# Editing an antibody Fv against a DUF7673 family protein

The target is a DUF7673 family protein from an unclassified Thioalkalivibrio.

Target sequence: MNPATLEALNQLADAAESPTGQGRHVRLFLLGLFNGQEFPFDLTRLRVIDPDLQVAALRVLAFDMRSGTEIDHWISGGAERLARWVRLEIHSQP

Starting Fv (each chain numbered sequentially; H: marks heavy-chain residues, L: light-chain residues, and target residues have no prefix): VH: DVQLQESGPSLVKPSQTLSLTCSVTGDSISSGVWSWIRKFPGNRLEYMGYVYRNDITEYNPSLKSRISITRDTSKNQYYLDLNSVTTEDTATYYCANSYFTYWGQGTLVTVSA VL: DIVLTQSPATLSVTPGNSVSLSCRASQSVLDFLHWYQQKSHESPRLLIKFANQLESGIPSRFSGSGSGTDFTLSINSVETEDFGMYFCQQDYDENVTFGGGTKLEIK

The two are predicted to dock like this:
């Protein structure tokens, strides 16, 4: 992963920790990249996040389309953060 | 305000290891991505690699057998070691942040017998 | 690696005239193409990010255009402080690469 994409992923991961609506949109984006079968992502969520997070999402998506490496390898806190986010979103699904 | 500054020897003999230090102020290197870039005579720029948290590194494949990038978070410094240098490694070496928005001043290293 | 080919290698201009610098990528980099200026004895300075977004603090006479494989940096009414090297850089793929540069010099 190039340095700009890695920084973008860190920005998204940090935003995903926020209990805000924006935090949830970013969390669902990252979960969708990690496990799109379990967490299908509504692309319109990206319309309502901050512009710098929109750019970060595009960088990470471009990497994910080319790479065979899962994003959990690169996320700060790794599998433990993803597992916590999974529990958070399973609890809030209708 | 982030500032980066390279330091190290300006002259290295062939076959030796080129060793440089980047000192960072205004941000902690314990987080983020910290890169090395070099500019050859004739103005060709080459990305060399980075160090990241938990000492994760990625290197330009052309350098992978010779390069090491390390850090010391207690000094807020990160380092470049380039082994087995030749005259073709003569360049100005820069440290830079992840988006290349902040660069050090650059340090010229000449590899000469 | 994605090769960035900059042209011309050297461009001579009289201050007050406008110029355009070309960067061509060997494959699409979408908009992940950035422009830097480097004056003599200085570090590179980011001018344009994402092909056309002017970096904060950069004069409005600088602009960028293009996407995919063909990119242009334009300088409207060149000033004497603009002379130096100009580089394009891509971070679309895993191997960050730079163009060979264009030297902008006084005519």
């Amino acid at each position: 992963m190039n340095p700009a994409t890695l920084e973008a992923l860190n920005q998204l991961a940090d935003a995903a920790e926020s209990p805000t609506g924006q935090g949830r949109h970013v969390r669902l984006f990252l979960l969708g990249l990690f496990n799109g079968q379990e967490f299908p992502f509504d692309l319109t969520r990206l319309r309502v996040i901050d512009p710098d997070l929109q750019v970060a999402a595009l960088r990470v998506l471009a990497f994910d389309m080319r790479s065979g490496t899962e994003i959990d390898h690169w996320i700060s806190g790794g599998a433990e953060r993803l597992a916590r986010w999974v529990r958070l979103e399973i609890h809030s699904q209708p | 305000d982030v500032q980066l500054q390279e330091s190290g020897p300006s002259l290295v003999k062939p076959s030796q290891t080129l060793s440089l230090t980047c000192s960072v102020t205004g941000d902690s290197i314990s987080s983020g991505v910290w890169s090395w870039i070099r500019k050859f005579p004739g103005n060709r720029l080459e990305y060399m690699g980075y160090v990241y948290r938990n000492d994760i590194t990625e290197y330009n494949p052309s350098l992978k057998s010779r390069i090491s990038i390390t850090r010391d978070t207690s000094k807020n410094q990160y380092y470049l070691d380039l082994n087995s240098v030749t005259t073709e490694d003569t360049a100005t070496y820069y440290c830079a942040n992840s988006y290349f928005t902040y660069w050090g001043q650059g340090t010229l290293v000449t590899v000469s017998a | 690696d994605i090769v960035l080919t900059q042209s011309p290698a050297t461009l001579s201009v009289t201050p007050g005239n406008s110029v355009s610098l070309s960067c061509r990528a060997s494959q699409s980099v979408l908009d992940f193409l950035h422009w830097y200026q480097q004056k003599s004895h200085e570090s590179p300075r980011l001018l344009i990010k994402f092909a056309n977004q002017l970096e904060s603090g950069i004069p409005s006479r600088f602009s960028g255009s293009g996407s995919g494989t063909d990119f242009t940096l334009s300088i409207n009414s060149v000033e004497t402080e603009d002379f130096g090297m100009y580089f394009c850089q891509q971070d679309y793929d895993e191997n960050v690469t730079f163009g060979g540069g264009t030297k902008l010099e006084i005519k």

All structures and outcomes here are model predictions, untested by experiment.

## 1. H:R53K

In CDR-H2, H:Arg53 hydrogen-bonds to the Ile75 backbone and to Ser76, which it also rests against. If H:R53K is tested, it should come out ahead of the parent sequence. Lysine keeps the Ser76 contact without the hydrogen bonds, and H:Tyr99 gains packing with Gln11. These contacts do not readily explain the gain. The edit is carried forward.

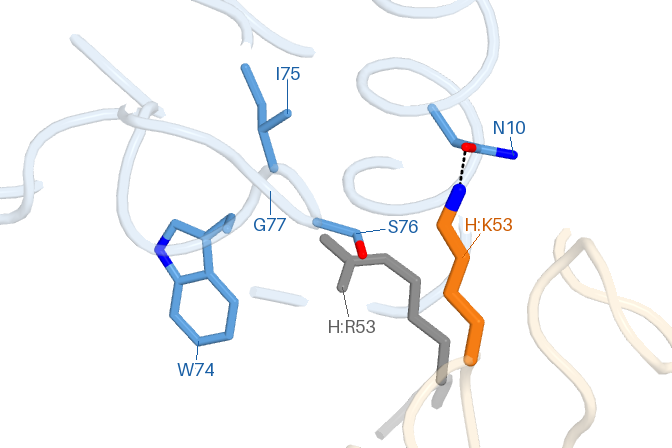
H:R53K near Ile75 and Ser76, with the old side chain gray, the new one orange and target residues blue. These views use one predicted model apiece and draw its polar contacts as dashes; some don't hold up in repeat predictions, and the text doesn't count them.

## 2. L:E94W

L:Glu94 in CDR-L3 hydrogen-bonds to the Met1 and Asn2 backbone, touches Met1 and Phe63, and forms a salt bridge with Arg66. Per the model, L:E94W probably impairs recognition of the target. Tryptophan touches only Met1, while L:Asp93 takes up Arg66. A bulky, neutral ring may suit this charged neighborhood poorly, and the edit is dropped.

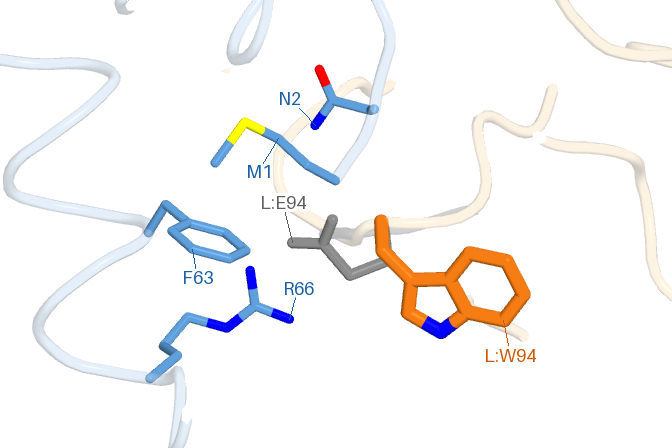
L:E94W with Met1, Asn2, Phe63 and Arg66.

## 3. H:Y50R

H:Tyr50 in CDR-H2 lies against Pro3 and Leu6 and hydrogen-bonds to the Met1 backbone. Given H:Y50R, the mutant is expected to fall far short of the parent sequence in binding. The model cannot place it reliably on the target. A flexible, charged chain is probably a poor substitute for a ring on this nonpolar patch. Tyrosine stays.

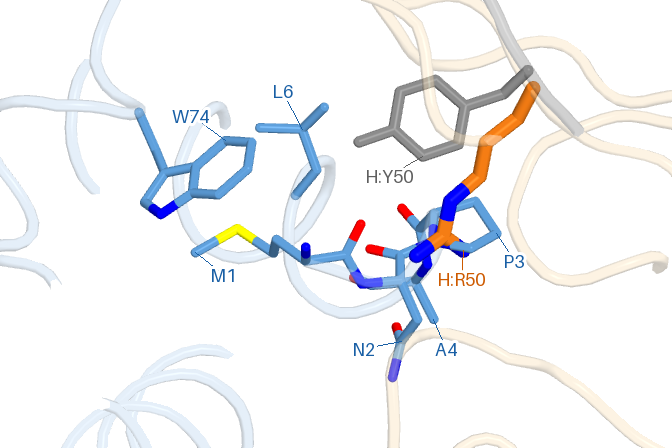
H:Y50R, laid onto the parent's pose, near Met1, Pro3 and Leu6.

## 4. H:Y52F, H:E58L and L:D91I

In CDR-H2, H:Tyr52 touches Leu6 and Asn10 and hydrogen-bonds to the latter, while H:Glu58 lies against Trp74. L:Asp91 in CDR-L3 touches Ala4, makes a backbone hydrogen bond to Asn2 and pairs with Arg59. If tested, this mutant should come out far behind the parent sequence. No dependable binding arrangement emerges. Removing Arg59's charge partner could contribute, but the edits cannot be separated here, and the set is discarded.

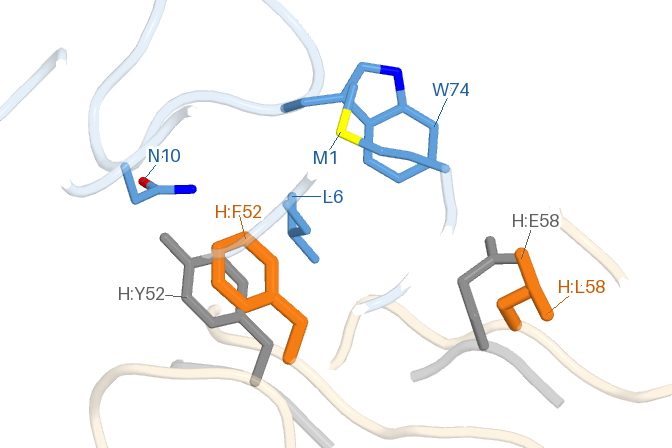
H:Y52F and H:E58L with Leu6, Asn10 and Trp74.

## 5. L:E94D

L:E94D shortens the acid that contacts Met1, Asn2, Phe63 and Arg66. Per the model, it probably enhances recognition. Aspartate keeps only the Arg66 salt bridge. Together with the tryptophan result, this suggests that compactness and negative charge matter more here than glutamate's other contacts. The edit joins the parent sequence.

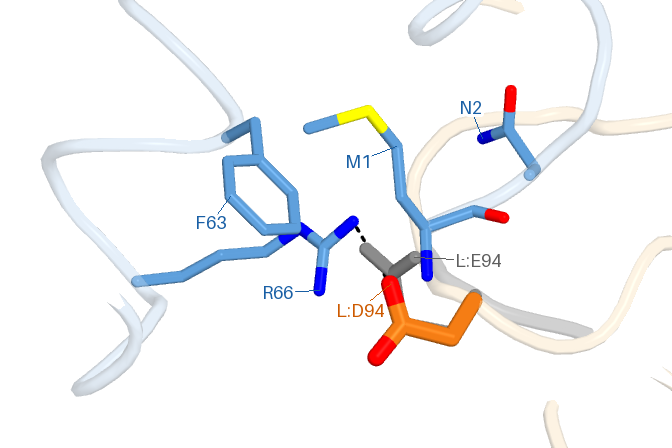
L:E94D with Met1, Asn2, Phe63 and Arg66.

## 6. H:Y52F

On its own, H:Y52F removes the hydroxyl from the ring that meets Leu6 and hydrogen-bonds to Asn10. The mutant is expected to surpass the parent sequence in binding. Phenylalanine still touches both residues, and H:Ser98 gains contact with Pro3. The ring seems to be what counts, perhaps because burying a hydroxyl costs more than its hydrogen bond returns. The edit is kept, and suspicion for mutant 4 shifts toward its other edits.

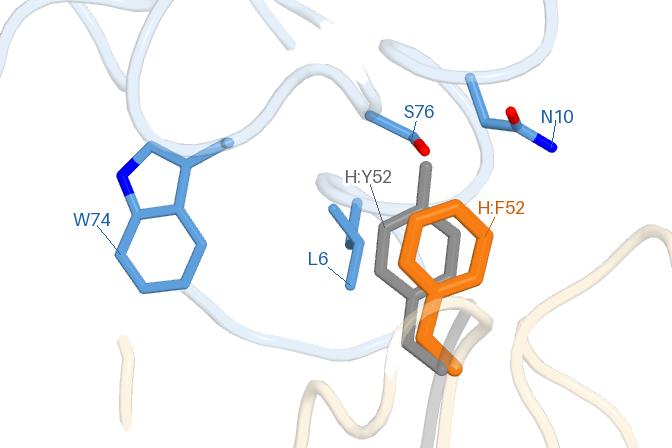
H:Y52F with Leu6 and Asn10.

## 7. H:V33I

H:Val33 in CDR-H1 sits against Pro3, Leu6 and Glu7 on the target's first helix, with a backbone hydrogen bond to Glu7. If H:V33I is tested, it should land far behind the parent sequence. Isoleucine touches the same residues but loses that bond. H:Lys53 also loses a hydrogen bond to Asn10, and H:Tyr99 loses its hold on the Ala8 backbone and Arg59. The extra carbon may wedge a snug interface apart, so valine stays.

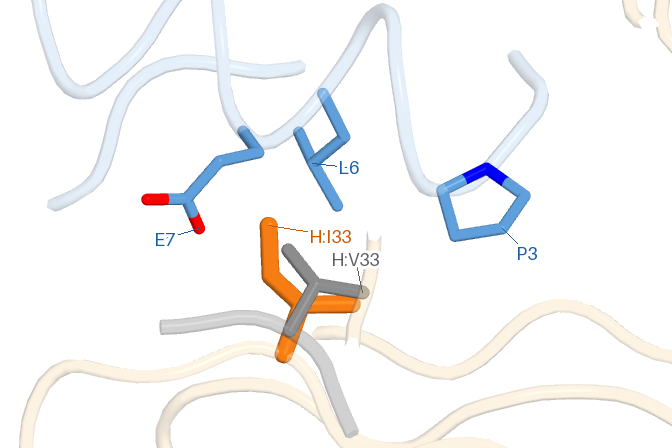
H:V33I with Pro3, Leu6 and Glu7.

## 8. H:S31N, H:N54D and L:Y92L

H:Ser31 in CDR-H1 has no lasting target contact, and H:Asn54 in CDR-H2 hydrogen-bonds to Ser76. L:Tyr92 in CDR-L3 meets Arg66 through packing and a backbone hydrogen bond. Per the model, these edits together probably enhance recognition.

H:Asn31 now hydrogen-bonds to Asn10 and Asp14, while the other two positions keep their contacts. H:Ser98 gains a hydrogen bond to Glu7, L:Val96 touches Asn2, and the Arg66 salt bridge passes from L:Asp94 to L:Asp93. An amide, able to donate and accept hydrogen bonds, plausibly suits the helix's polar stretch, but no edit can be credited alone. All are carried forward.

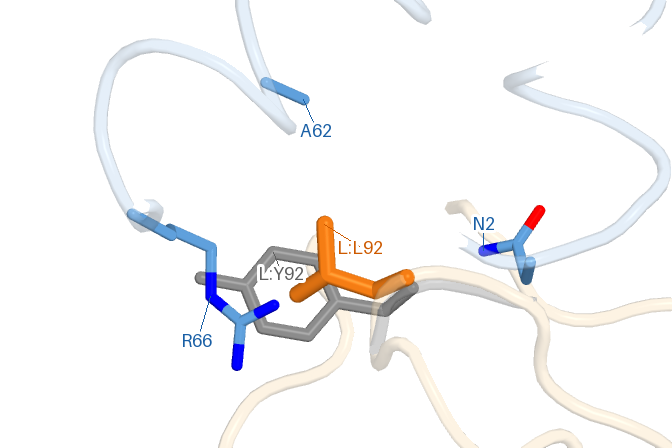
L:Y92L with Ala62 and Arg66.

## 9. L:V96W

L:Val96 in CDR-L3 nestles against Asn2 and Pro3. Given L:V96W, binding is expected to fall far below that of the parent sequence. The model finds no convincing placement, probably because the large indole takes space that the target's N-terminus needs. The edit is dropped.

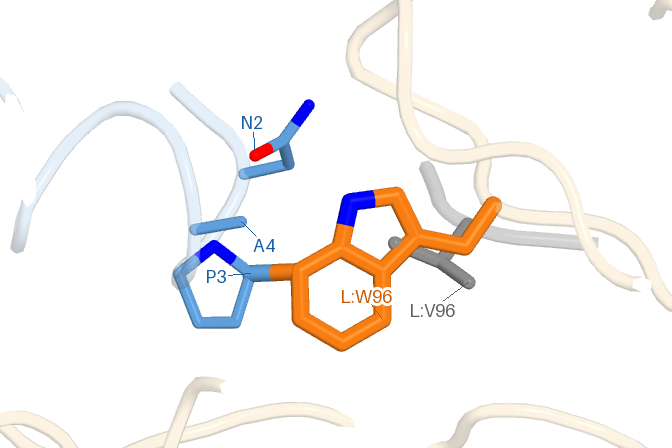
L:V96W with Asn2, Pro3 and Ala4.

## 10. H:Y50F, H:S98D and H:Y99F

H:Tyr50 covers Asn2, Pro3 and Leu6 and hydrogen-bonds to the Met1 backbone. In CDR-H3, H:Ser98 touches Pro3 and hydrogen-bonds to Glu7, while H:Tyr99 touches Ala4, Glu7 and Arg59 and hydrogen-bonds to Gln11. If tested, this mutant should trail the parent sequence by a wide margin.

Both phenylalanines lack the tyrosines' hydrogen bonds, and H:Phe99 leaves Arg59. H:Asp98 puts a negative charge beside Glu7. H:Asn31 loses its bonds, although L:Asp94 regains Arg66. Repulsion and the missing hydroxyls may each contribute. None of the edits is kept.

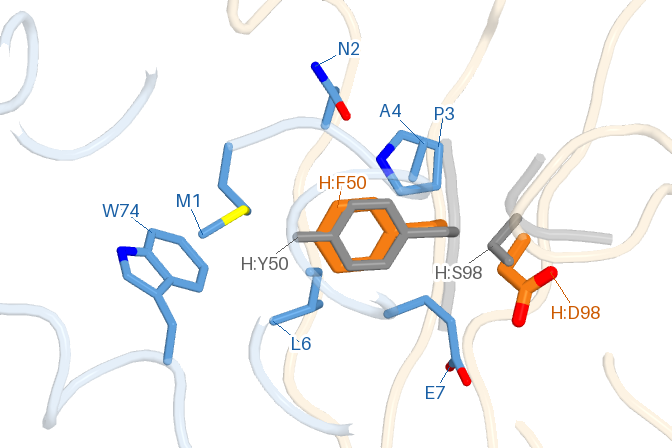
H:Y50F and H:S98D with Met1, Pro3, Leu6 and Glu7.

## 11. L:L92N

L:Leu92 leans on Arg66 and hydrogen-bonds to it through the backbone. Per the model, L:L92N probably weakens recognition. Asparagine keeps the bond but loses the packing, and H:Asn31 loses its side-chain bonds to Asn10 and Asp14. Tyrosine and leucine both cover part of the arginine, which suggests that nonpolar surface helps here. Leucine stays.

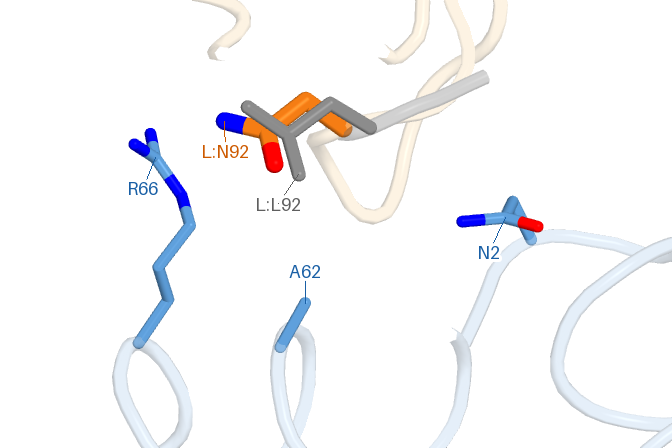
L:L92N with Ala62 and Arg66.

## 12. H:G32N, H:Y50M and H:F52Y

H:Gly32 in CDR-H1 only grazes Glu7. H:Tyr50 contacts Met1, Asn2, Pro3 and Leu6, and H:Phe52 contacts Leu6 and Asn10. Given these edits, the mutant is expected to fall short of the parent sequence in binding.

H:Asn32 touches and hydrogen-bonds to Glu7. H:Met50 covers tyrosine's patch without bonding to the Met1 backbone, H:Tyr52 does not recover its Asn10 bond, and H:Asn31 loses its bonds. The CDR-H2 edits are plausible culprits, since one removes a ring and the other reverses an earlier gain. The set is discarded.

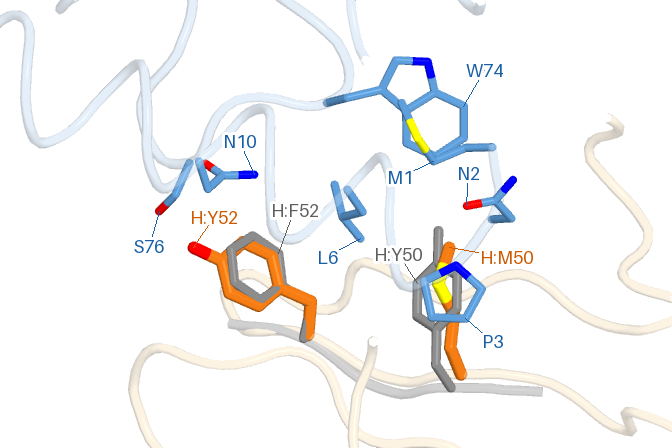
H:Y50M and H:F52Y with Met1, Pro3, Leu6 and Asn10.

## 13. H:G32N and H:S98A

H:Gly32 just brushes Glu7, while H:Ser98 touches Pro3 and Glu7 and hydrogen-bonds to the latter. If tested, this pair should come out ahead of the parent sequence. H:Asn32 now supplies packing and a hydrogen bond to Glu7, and H:Ala98 still touches Pro3 and Glu7. The glutamate thus keeps a polar partner, and a small neutral side chain seems sufficient at H:98. The edits' separate effects are unknown, and both are kept.

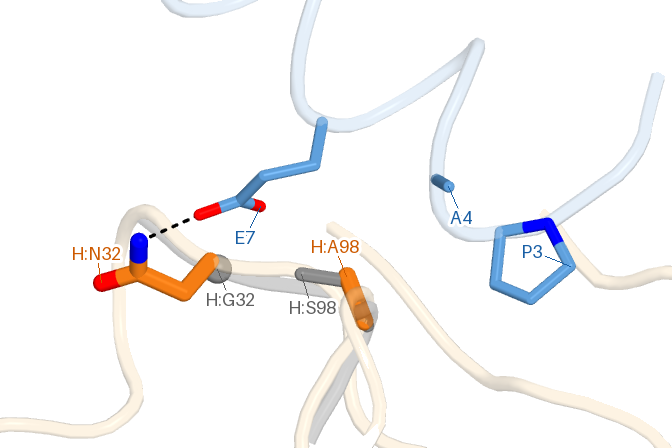
H:S98A and H:G32N with Pro3, Ala4 and Glu7.

## 14. L:D91S

L:Asp91 forms a salt bridge with Arg59 and a backbone hydrogen bond to Asn2. Per the model, L:D91S probably impairs recognition. Serine keeps only the backbone bond. L:Gln27 gains a hydrogen bond to Arg66, but H:Asn31 loses its bonds to Asn10. As with isoleucine in mutant 4, the likely cost is removing Arg59's charge partner. Aspartate stays.

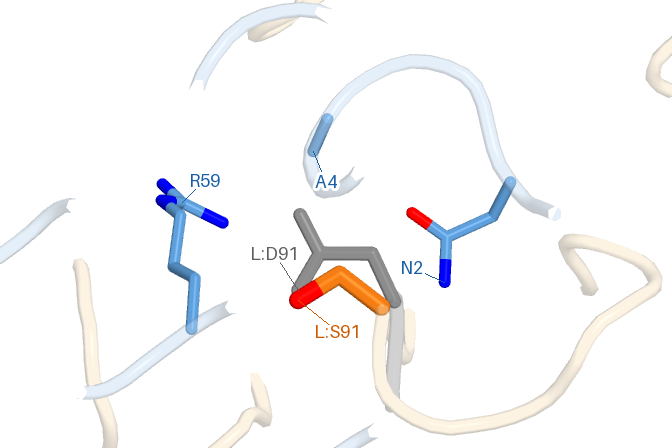
L:D91S with Asn2, Ala4 and Arg59.

## 15. H:V33I, H:Y99V and L:D93Y

H:Val33 meets Pro3, Leu6 and Glu7, and H:Tyr99 spans Ala4, Glu7 and Arg59. L:Asp93 in CDR-L3 pairs with Arg66 and makes a backbone hydrogen bond to Asn2. Given these edits, the mutant is expected to bind far less well than the parent sequence.

H:Ile33 again loses the backbone bond to Glu7, H:Val99 reaches only Ala4, and L:Tyr93 replaces the salt bridge with packing. H:Asn31 also loses its bonds. H:V33I was costly alone, so the other edits' share is uncertain. None is kept.

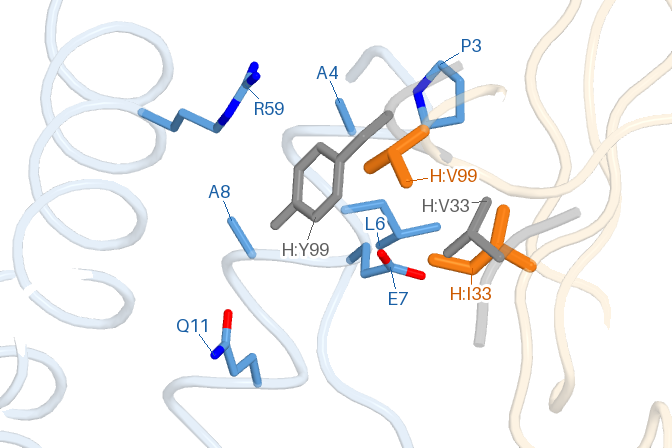
H:V33I and H:Y99V with Pro3, Ala4, Leu6, Glu7 and Arg59.

## What this target wants from a binder

The best design is mutant 13, predicted to bind far better than the start and modelled with a confident interface. It carries H:S31N, H:G32N, H:Y52F, H:R53K, H:N54D, H:S98A, L:Y92L and L:E94D.

Final sequence: VH: DVQLQESGPSLVKPSQTLSLTCSVTGDSISNNVWSWIRKFPGNRLEYMGYVFKDDITEYNPSLKSRISITRDTSKNQYYLDLNSVTTEDTATYYCANAYFTYWGQGTLVTVSA VL: DIVLTQSPATLSVTPGNSVSLSCRASQSVLDFLHWYQQKSHESPRLLIKFANQLESGIPSRFSGSGSGTDFTLSINSVETEDFGMYFCQQDLDDNVTFGGGTKLEIK

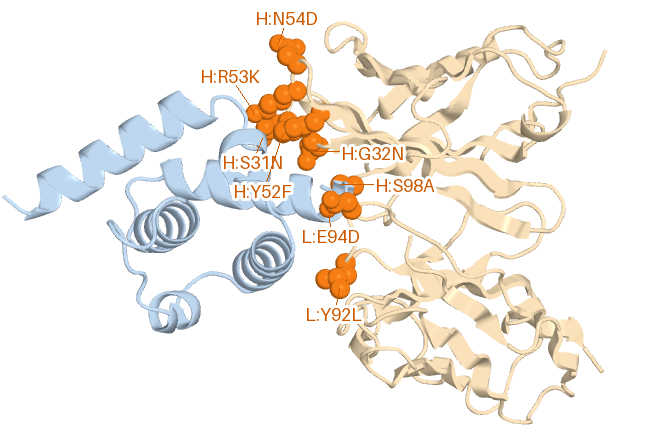
The final complex, with the target pale blue, the binder pale orange and side chains that differ from the start as orange spheres.

The predictions favor a close fit around Asn2, Pro3 and Leu6, with valines at H:33 and L:96, tyrosine at H:50 and phenylalanine at H:52. Along the same helix, they favor amides at H:31 and H:32 facing Glu7, Asn10 and Asp14, a small neutral residue at H:98 and tyrosine at H:99, though these were only varied in combinations.

For Arg59 and Arg66, they favor aspartates at L:91 and L:93, with a nonpolar side chain at L:92. Aspartate at L:94 and lysine at H:53 are also preferred, although neither holds a steady contact in the final model.

They disfavor extra bulk at H:33, L:94 and L:96, arginine at H:50, loss of the acid at L:91 and, less certainly, a negative charge beside Glu7.